# Side-chain substitutions in a minibinder against an Alicyclobacillus phosphohydrolase

The target was a metal-dependent phosphohydrolase from Alicyclobacillus, possibly a single domain of the full protein.

Target sequence: MHSLTSLFESIAFVAEYGEPDADRHVKRVATYARFVGEHVLRWSPAACERLALAALVHDVGKVVIPREILRKPGPLMPAERQYVQCHTVYGRDMLVELARRYSGLDGGLFELAQQVALYHHERWDGDGYPEGLCREEIPLAARVVHLVDVIDARLSPRPYKPGQSWHQVKQALVEGMFLDFDGMLVTGLLEVESAFLELVQAQTYRQLVTI

The site was largely helical, with a hydrophobic surface that included Phe13, Val14, Val63, Val64, Met94 and Leu98. Beside it lay Tyr83, Tyr90, loop residues such as Pro66 and Met77, and charged residues such as Glu68, Glu97 and Arg101. The binder, 94 residues long, met the site mainly through two helices.

Starting binder sequence: DDLDEIARELRRELKQLLAKSRRKMRKLGERILKFQGRRRSRDDDDWDDEDEEEYRKILRDYREEAYSLLFEALYNIIVRALDLNLRDRRRRRR

Computed backbone of the complex, before any changes:
């Protein structure tokens, strides 16, 4: 639905206000999640679109994190790190409130978005947050978004550190199979690696795609 | 298209709302930066439980303001979506 796409884009804009790189980040993550849904999971176009919208708003809870922490050069203090991790819970809570006010409109989409926001930092090995879920306890959509979120974060340049090459990112994915990542998703993505790299390169040189 | 124009209006309104509360957020941000500066100039042995609790309180104050801002923004998004729906219904009756 066109109005739901515009709504989710507005939610993402609020969360990433004034941060052009962050805005482009969530749009790239949504694009990569759609690719995984289509080419690795072989989901219907409708399911891939819902996954992309959920991915688009996965970081809505970051609005509560001060820029002074998000942009801090150097390592975060323990209190700051703990504070940053809460964006998962607050993002889920914000999406719950939206779903309450929009009841009757595609409840499955809002439930999917809530799961992704809450669990996209869970690790396959259970060493993630906020609940320490492991393996298939983590919703599949959250496992997908976690994978592509890490991929985008590693590829993207930062003020004090250049982005990694695809070779470096791929090595990290393989080493993280069944530790950080669902290894079946990693395996599936690497089977279509060439097509994925074409997508990544297209995102680097053009404006974000409106979904 | 009308949907694209309404989306641009909503973004503009949200931007103005965020700017309106930015003064409070900047004051809290300045406190965060000052506290981070104090930490860097002090020995780790001088950073005690009271310092840690004070910093956590500053972060809680920031979170509460940001959360309040977000809910106001979400309310505006919902109101705009309802207005759009009503305009669509009138268009279809013509």
């Amino acid at each position: 639905m066109h109005s739901l796409t515009s709504l989710f884009e507005s939610i993402a804009f609020v969360a990433e206000y004034g941060e052009p790189d962050a805005d482009r980040h969530v749009k790239r993550v949504a694009t990569y999640a759609r690719f995984v849904g289509e080419h690795v999971l072989r989901w219907s176009p409708a399911a891939c679109e819902r996954l992309a919208l959920a991915a688009l708003v996965h970081d809505v809870g970051k609005v509560v994190i001060p820029r002074e922490i998000l942009r801090k050069p150097g390592p975060l203090m323990p209190a700051e790190r703990q504070y940053v991790q809460c964006h998962t819970v607050y993002g889920r809570d914000m999406l719950v409130e939206l779903a309450r006010r929009y009841s009757g409109l595609d409840g499955g989409l809002f439930e999917l978005a809530q799961q992704v926001a809450l669990y996209h930092h869970e690790r396959w090995d259970g060493d993630g947050y906020p609940e320490g879920l492991c393996r298939e306890e983590i919703p599949l959509a959250a496992r997908v978004v976690h994978l592509v979120d890490v991929i985008d974060a590693r590829l993207s340049p930062r003020p004090y550190k250049p982005g990694q090459s695809w070779h470096q990112v791929k090595q990290a994915l393989v080493e993280g199979m069944f530790l950080d990542f669902d290894g079946m998703l990693v395996t599936g993505l690497l089977e279509v690696e060439s097509a994925f790299l074409e997508l990544v390169q297209a995102q680097t040189y053009r404006q974000l795609v409106t979904i | 298209d009308d949907l694209d124009e309404i989306a641009r209006e909503l973004r503009r309104e949200l931007k103005q709302l965020l700017a309106k509360s930015r003064r409070k957020m900047r004051k809290l941000g300045e406190r965060i930066l000052k506290f981070q500066g104090r930490r860097r100039s002090r020995d780790d042995d001088d950073w005690d439980d009271e310092d840690e609790e004070e910093y956590r309180k500053i972060l809680r104050d920031y979170r509460e303001e940001a959360y309040s801002l977000l809910f106001e923004a979400l309310y505006n998004i919902i109101v705009r979506a309802l207005d759009l729906n009503l305009r669509d219904r009138r268009r279809r009756r013509r």

All structures and binding outcomes described here were computed, not measured. Each round applied substitutions to the running best, initially the starting binder, and was compared with it.

## Round 1: L3E+L70F+Y75E

Binder Leu3, in helix 1, lay against the target's His2. In helix 2, Leu70 touched the target's Val14, Val63 and Met94, while Tyr75 had no stable partner. The variant ranked far higher and became the running best.

Phe70 kept the leucine's partners and added the target's Ala15 and Val60. Glu3 lost the histidine contact, and Glu75 only grazed Tyr102. Fuller occupation of a hydrophobic pocket by the ring was the likeliest explanation, although the substitutions were not tested separately.

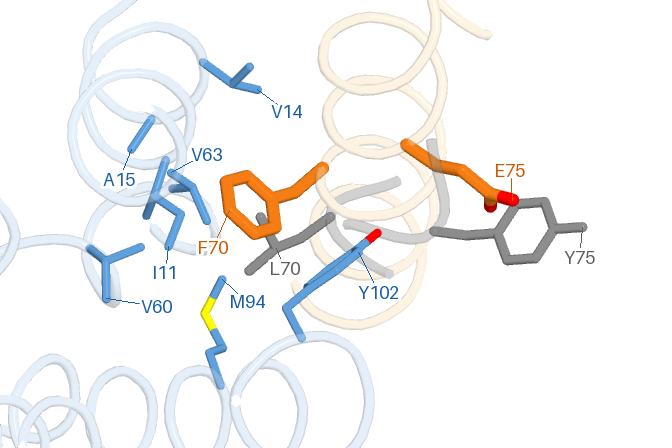
L70F and Y75E, with old side chains in gray, new ones in orange and target residues, including Val14, Ala15, Val60, Val63, Met94 and Tyr102, in blue. These views use one predicted model apiece and draw its polar contacts as dashes; the text counts only contacts that most of the models share.

## Round 2: L14A+R89A

Binder Leu14, in helix 1, rested on the target's Phe13, Val14 and Tyr17; Arg89, in helix 2, had no lasting contact. Predicted affinity was about the same, and the running best was kept.

Ala14 reached only Phe13, but binder Leu18 and Arg22 picked up the target's Val14 and Tyr17, respectively, perhaps compensating. Ala89 stayed off the interface.

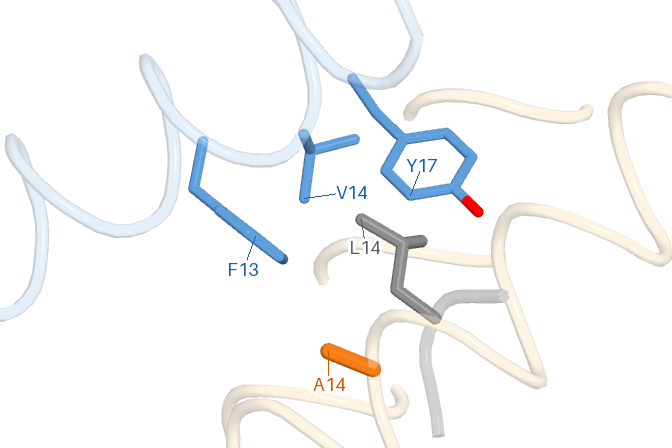
L14A beside the target's Phe13, Val14 and Tyr17.

## Round 3: G29A+L59V

Binder Gly29, in helix 1, skimmed the target's Glu68. Leu59, in helix 2, contacted the target's Pro66, Ile69 and Tyr83, with a backbone hydrogen bond to the tyrosine. The variant came out level in the prediction and was not retained.

The shorter Val59 touched only Tyr83, while Ala29 met Pro66. The added methyl group may have offset some lost packing.

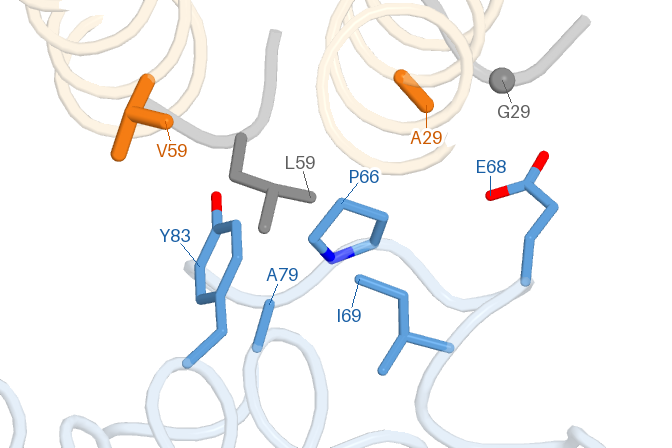
L59V and G29A near the target's Pro66, Glu68, Ile69 and Tyr83.

## Round 4: A66F+F71E

In helix 2, binder Ala66 sat on the target's Val64, and Phe71 spanned the target's Met94, Glu97, Leu98 and Arg101. Predicted binding was far weaker, and the pair was discarded.

The binder shifted on the target. Phe66 touched both Val63 and Val64, but Glu71 lost the ring's packing and lay near the like-charged Glu97. Uncovering a hydrophobic patch while bringing two acids together was a plausible cause, though bulk at position 66 could also have contributed.

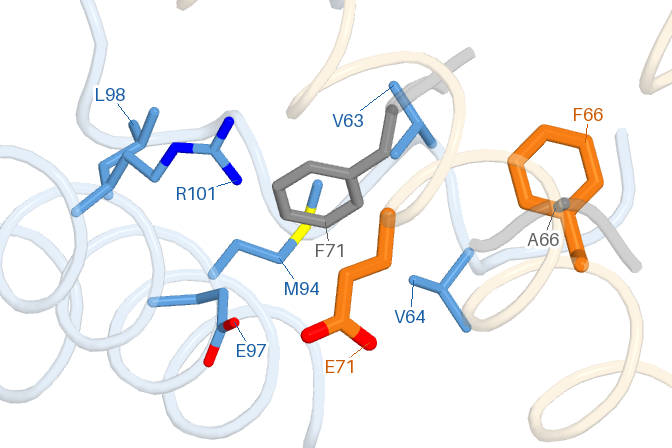
F71E and A66F with the target's Val63, Val64, Met94, Glu97, Leu98 and Arg101.

## Round 5: R11A+L59F

Binder Arg11, in helix 1, leaned on the target's Phe13, and Leu59 lay among the target's Pro66, Ile69 and Tyr83. The ranking hardly moved, so the running best stood.

Ala11 only brushed Phe13. Phe59 kept Ile69, Tyr83 and the backbone hydrogen bond, exchanging Pro66 for Ala79 and Glu80. This region seemed to have room for a ring without clearly rewarding one.

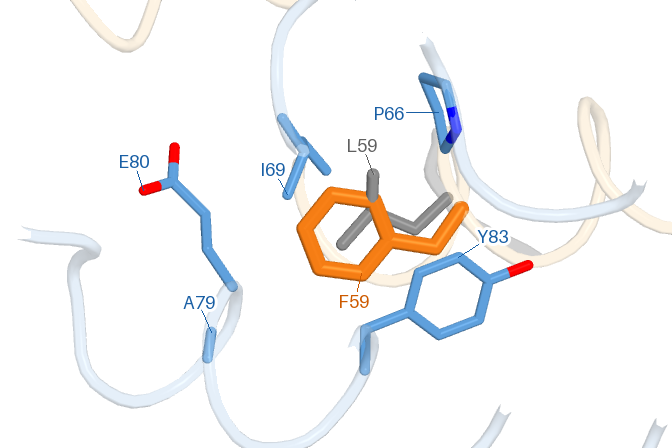
L59F among the target's Pro66, Ile69, Ala79, Glu80 and Tyr83.

## Round 6: L18K+R63Y

Binder Leu18, in helix 1, touched the target's Tyr17, and Arg63, in helix 2, ran along the target's Val64 and Tyr90. Predicted binding was essentially unchanged, and neither substitution was kept.

Lys18 made only glancing contact with Tyr17, whereas Tyr63 preserved both of the arginine's partners. Packing at position 63 evidently did not require a positive charge.

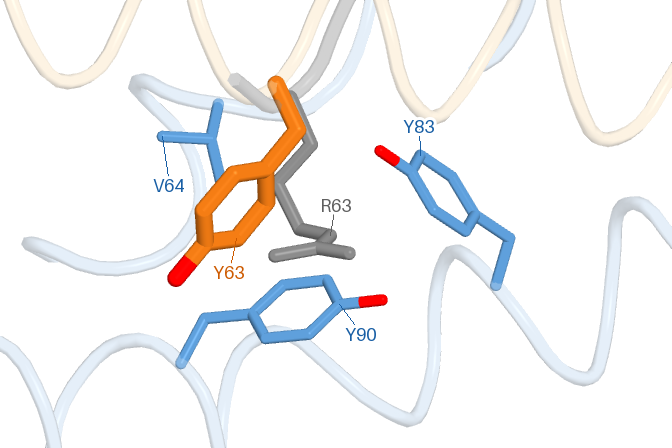
R63Y with the target's Val64, Tyr83 and Tyr90.

## Round 7: L10F+K15P+L74Y

In helix 1, binder Leu10 contacted the target's Phe13, and Lys15 grazed Tyr17. Leu74, in helix 2, sat against the target's Ser10 and Ile11. This variant came out behind in the prediction and was dropped.

Phe10 kept Phe13, Pro15 rested on Tyr17, and Tyr74 reached the target's Leu7, Ile11, Leu98 and Tyr102. Binder Glu75 also formed a salt bridge with Arg101. These gains did not explain the decline. Proline, which cannot donate a backbone hydrogen bond, may have strained helix 1, or the larger rings may have fitted poorly.

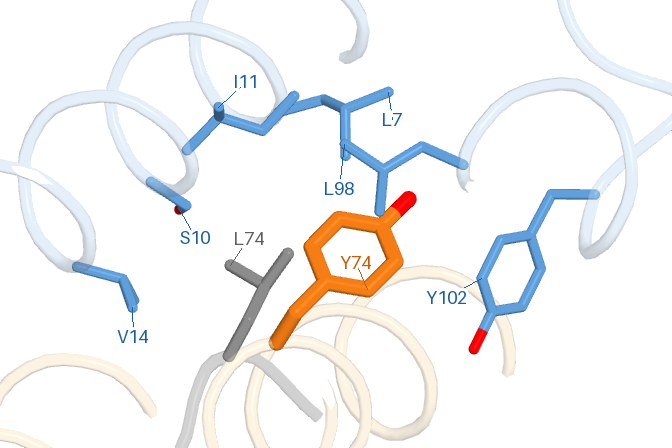
L74Y near the target's Leu7, Ser10, Ile11, Leu98 and Tyr102.

## Round 8: L18V+L33R+L59I

Binder Leu18 and Leu33, both in helix 1, touched the target's Tyr17 and Glu68, respectively; Leu59 contacted Pro66, Ile69 and Tyr83. The variant ranked about equally, leaving the running best in place.

Val18 retained Tyr17, and Arg33 formed a salt bridge with Glu68. Ile59 held Ile69 and Tyr83 but lost Pro66 and the backbone hydrogen bond. The ion pair may have been worth little, as is common where water competes.

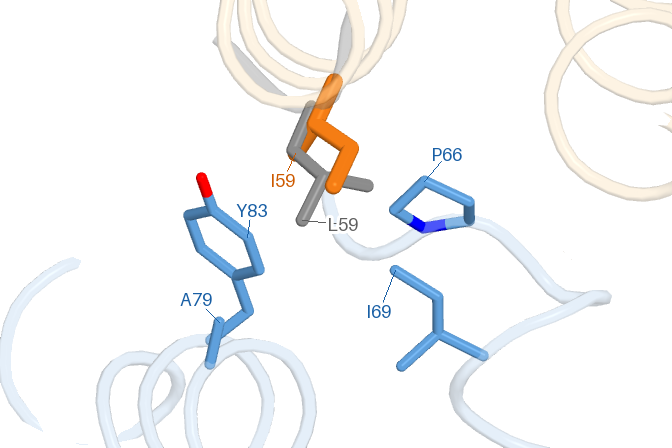
L59I with the target's Pro66, Ile69, Ala79 and Tyr83.

## Round 9: R56Y+I78K

In helix 2, binder Arg56 touched the target's Ala79 and hydrogen-bonded to Gln82, while Ile78 lay against the target's Leu7 and Tyr102. Predicted affinity stayed similar, and the pair was set aside.

Tyr56 lost the hydrogen bond and scarcely reached Ala79, suggesting that these interactions were dispensable. Lys78 kept both partners, probably through the aliphatic part of its side chain.

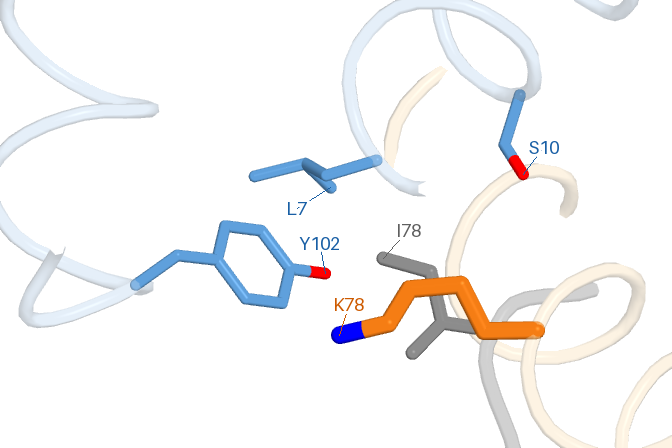
I78K beside the target's Leu7, Ser10 and Tyr102.

## Round 10: R39H+I78V

Binder Arg39, in helix 1, rested on the target's Met77, and Ile78 bridged the target's Leu7 and Tyr102. The prediction showed no appreciable change, and the running best remained.

His39 only skimmed Met77, and Val78 touched Tyr102 alone. Both positions tolerated shorter side chains, as might be expected at the margins of an interface.

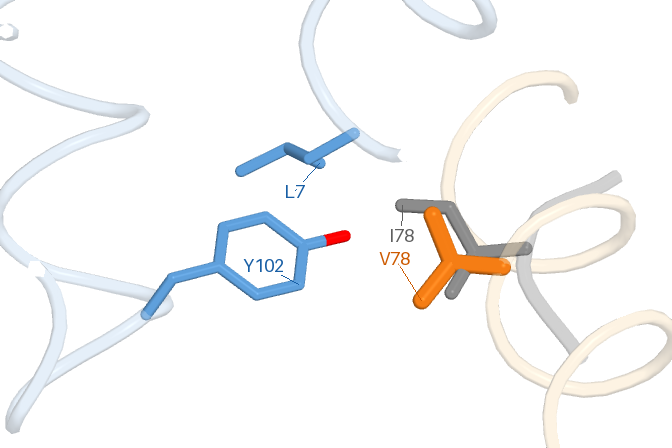
I78V with the target's Leu7 and Tyr102.

## Round 11: R11Y+Y62L+A66Y

Binder Arg11 touched the target's Phe13. In helix 2, Tyr62 covered the target's Val64, Ile65 and Pro66, and Ala66 met Val64. The variant ranked alongside the running best without replacing it.

Tyr11 found no stable partner, and Leu62 kept only Pro66. Tyr66, however, covered all three residues formerly under Tyr62. Moving the ring one helical turn apparently preserved the packing.

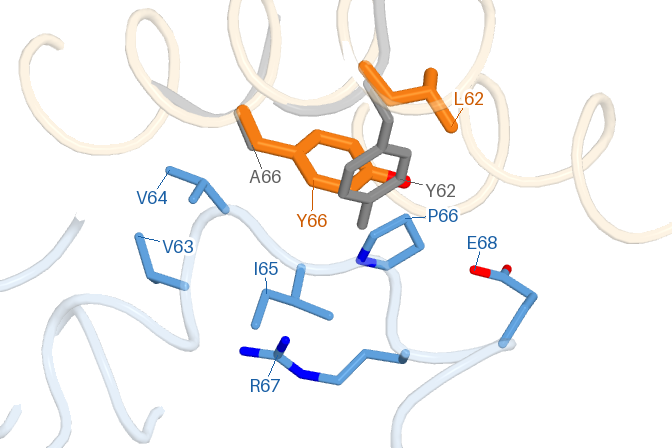
A66Y and Y62L near the target's Val63, Val64, Ile65 and Pro66.

## Round 12: R11Q+E75R

Binder Arg11 lay on the target's Phe13, and Glu75 just reached the target's Tyr102. Predicted binding was comparable, so neither change was carried forward.

Gln11 and Arg75 reproduced those contacts. Tolerance of the charge reversal suggested that the acid at position 75 had not driven the gain in round 1.

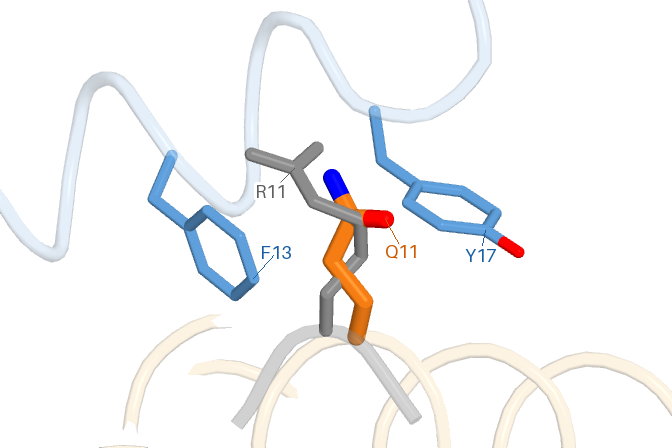
R11Q beside the target's Phe13 and Tyr17.

## Round 13: L59I+F71E+A73T

In helix 2, binder Leu59 contacted the target's Pro66, Ile69 and Tyr83, Phe71 covered Met94, Glu97, Leu98 and Arg101, and Ala73 brushed Val14. The combination was predicted to weaken binding greatly and was rejected.

Ile59 kept Ile69 and Tyr83, and Thr73 settled on Val14, but Glu71 only grazed Arg101. The binder again shifted, and its Phe70 lost the target's Val14. F71E was the leading suspect, since it was shared with round 4 and L59I had been tolerated in round 8.

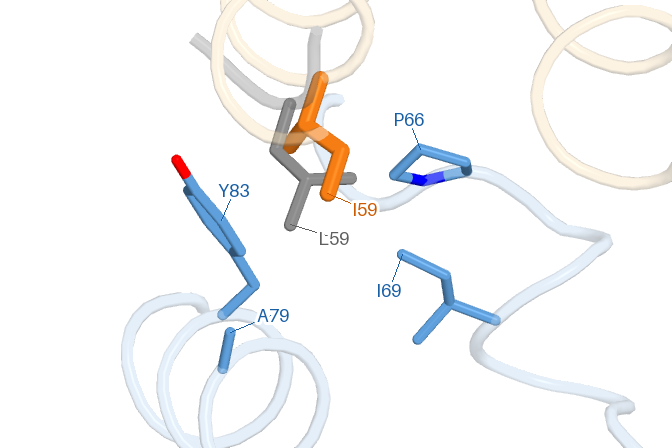
L59I among the target's Pro66, Ile69, Ala79 and Tyr83.

## Round 14: R63E+Y67F+I78V

Along helix 2, binder Arg63 touched the target's Val64 and Tyr90, Tyr67 touched Met94, and Ile78 touched Leu7 and Tyr102. Predicted affinity was lower, and the running best was unchanged.

Glu63 kept its packing and hydrogen-bonded to the target's Tyr83 and Tyr90. Phe67 retained Met94, and Val78 lost Leu7, as it had without penalty in round 10. The contacts offered no clear explanation. An acid at position 63 or loss of the hydroxyl at 67 may have been unfavorable.

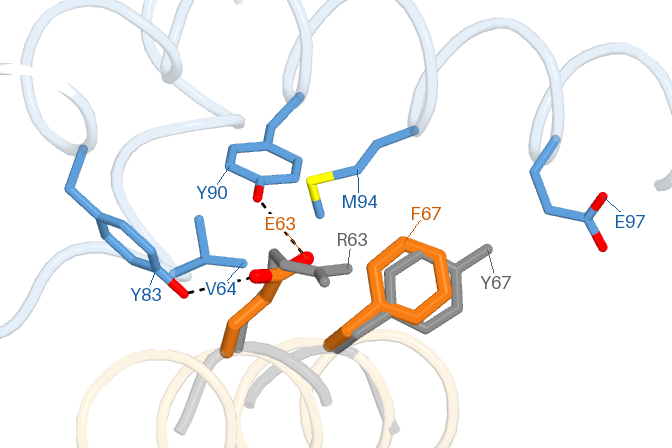
R63E and Y67F with the target's Val64, Tyr83, Tyr90, Met94 and Glu97.

## Round 15: A66T+Y67W

Binder Ala66 and Tyr67, neighbors in helix 2, contacted the target's Val64 and Met94, respectively. The pair was predicted to strengthen binding, and this variant became the running best.

Thr66 touched the target's Val63 as well as Val64, while Trp67 spread across Asp93, Met94 and Glu97. The branched side chain and broader ring probably extended the packing around binder Phe70 and Phe71, but their contributions could not be separated.

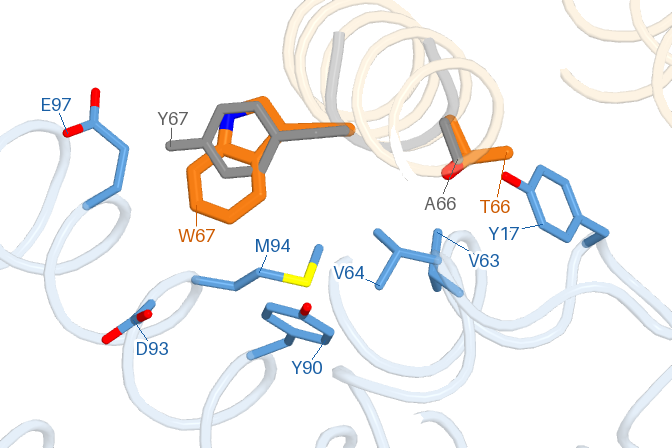
Y67W and A66T with the target's Val63, Val64, Asp93, Met94 and Glu97.

## Round 16: R22Y+W67Y+I77L

Binder Arg22, in helix 1, had no stable partner. In helix 2, Trp67 covered the target's Asp93, Met94 and Glu97, and Ile77 lay on the target's Phe13 and Val14. The variant ranked lower and was not kept.

Tyr22 made no lasting contact, Tyr67 reached only Met94, and Leu77 traded its predecessor's partners for the target's Ser10. Either loss of packing could have mattered.

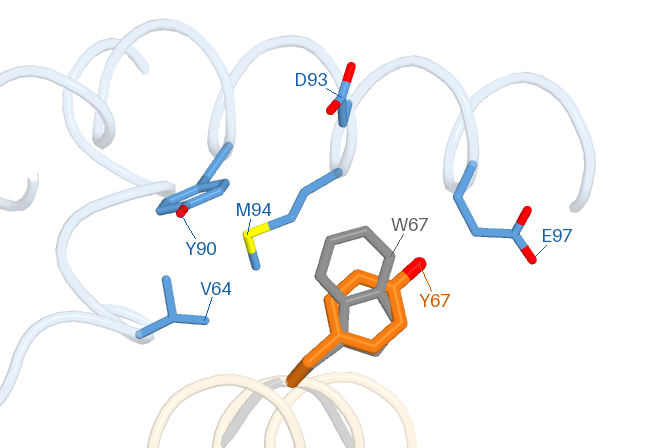
W67Y near the target's Tyr90, Asp93, Met94 and Glu97.

## Round 17: R22Y+I77L

These substitutions again replaced the unengaged binder Arg22 and the Ile77 that touched the target's Phe13 and Val14, this time leaving Trp67 intact. Predicted binding was weaker, and the running best stood.

Tyr22 remained unengaged, and Leu77 again touched only Ser10. Isoleucine's branching close to the backbone probably suited the hydrophobic surface better, although an indirect effect of R22Y was not excluded. The decline in round 16 therefore could not be assigned to the loss of tryptophan.

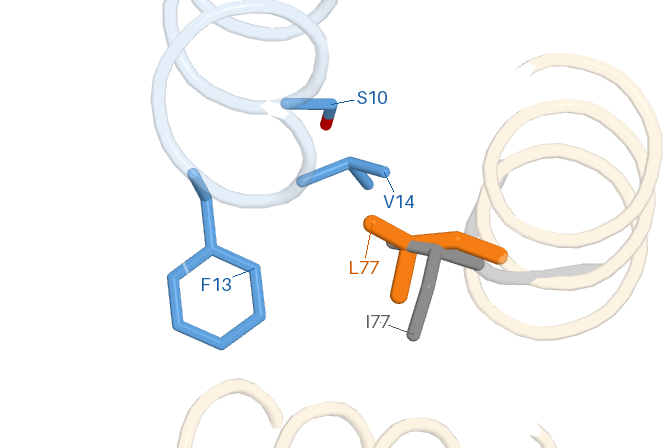
I77L beside the target's Ser10, Phe13 and Val14.

## Round 18: A7R+R60A

Neither binder Ala7, in helix 1, nor Arg60, in helix 2, had a stable contact with the target. The variant drew level in the prediction and was not adopted.

Arg7 touched the target's Phe13 and formed a salt bridge with Asp23, but also approached Lys27, so attraction and repulsion may have cancelled. Ala60 made no lasting contact.

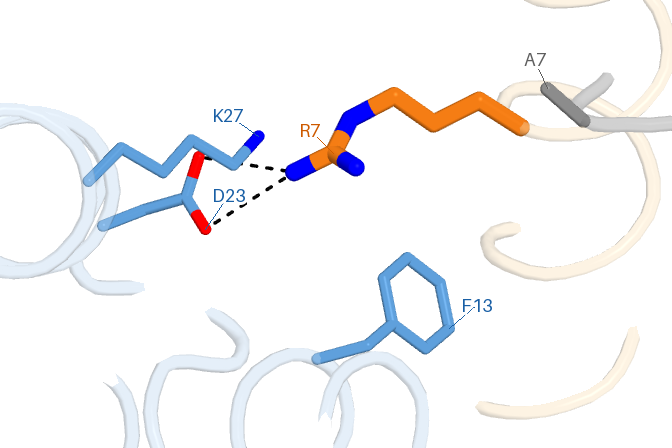
A7R with the target's Phe13, Asp23 and Lys27.

## The final design

The best design overall came from round 15 and carried L3E+A66T+Y67W+L70F+Y75E. It ranked far higher than the starting binder, and its interface was predicted with confidence.

Final binder sequence: DDEDEIARELRRELKQLLAKSRRKMRKLGERILKFQGRRRSRDDDDWDDEDEEEYRKILRDYREETWSLFFEALENIIVRALDLNLRDRRRRRR

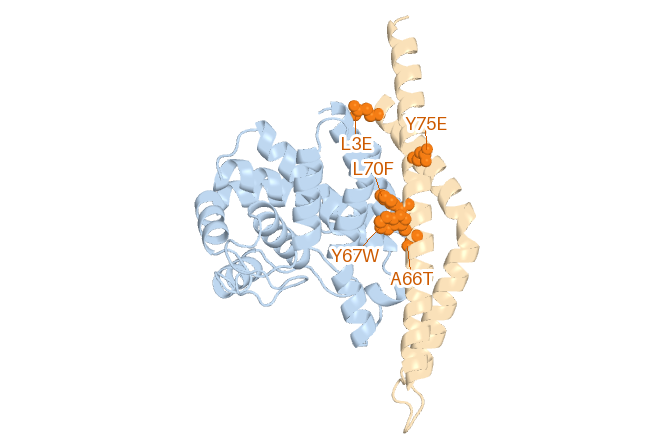
The final complex, with the target in pale blue, the binder in pale orange and side chains that differ from the start as orange spheres.

## What the predictions favored at this site

The predictions favored close hydrophobic packing along binder helix 2, although every round changed several residues and individual roles remained inferences. The preferred core had Phe70 in the pocket lined by the target's Val14, Ala15, Val60, Val63 and Met94, and Phe71 over Met94, Glu97, Leu98 and Arg101. Thr66 against the target's valines, the broad ring of Trp67 over Met94, and the branched Ile77 on Phe13 and Val14 completed it.

Elsewhere, binder position 59 accepted varied hydrophobic side chains, and a tyrosine at either 62 or 66 could cover the target's Val64, Ile65 and Pro66. Binder positions 11, 18, 75 and 78 were permissive, and variants with added salt bridges showed no predicted advantage.

The clearest feature to avoid was an acid at binder position 71, near the target's Glu97. Leucine at 77 was also disfavored, as, less certainly, were proline within helix 1 and glutamate at 63.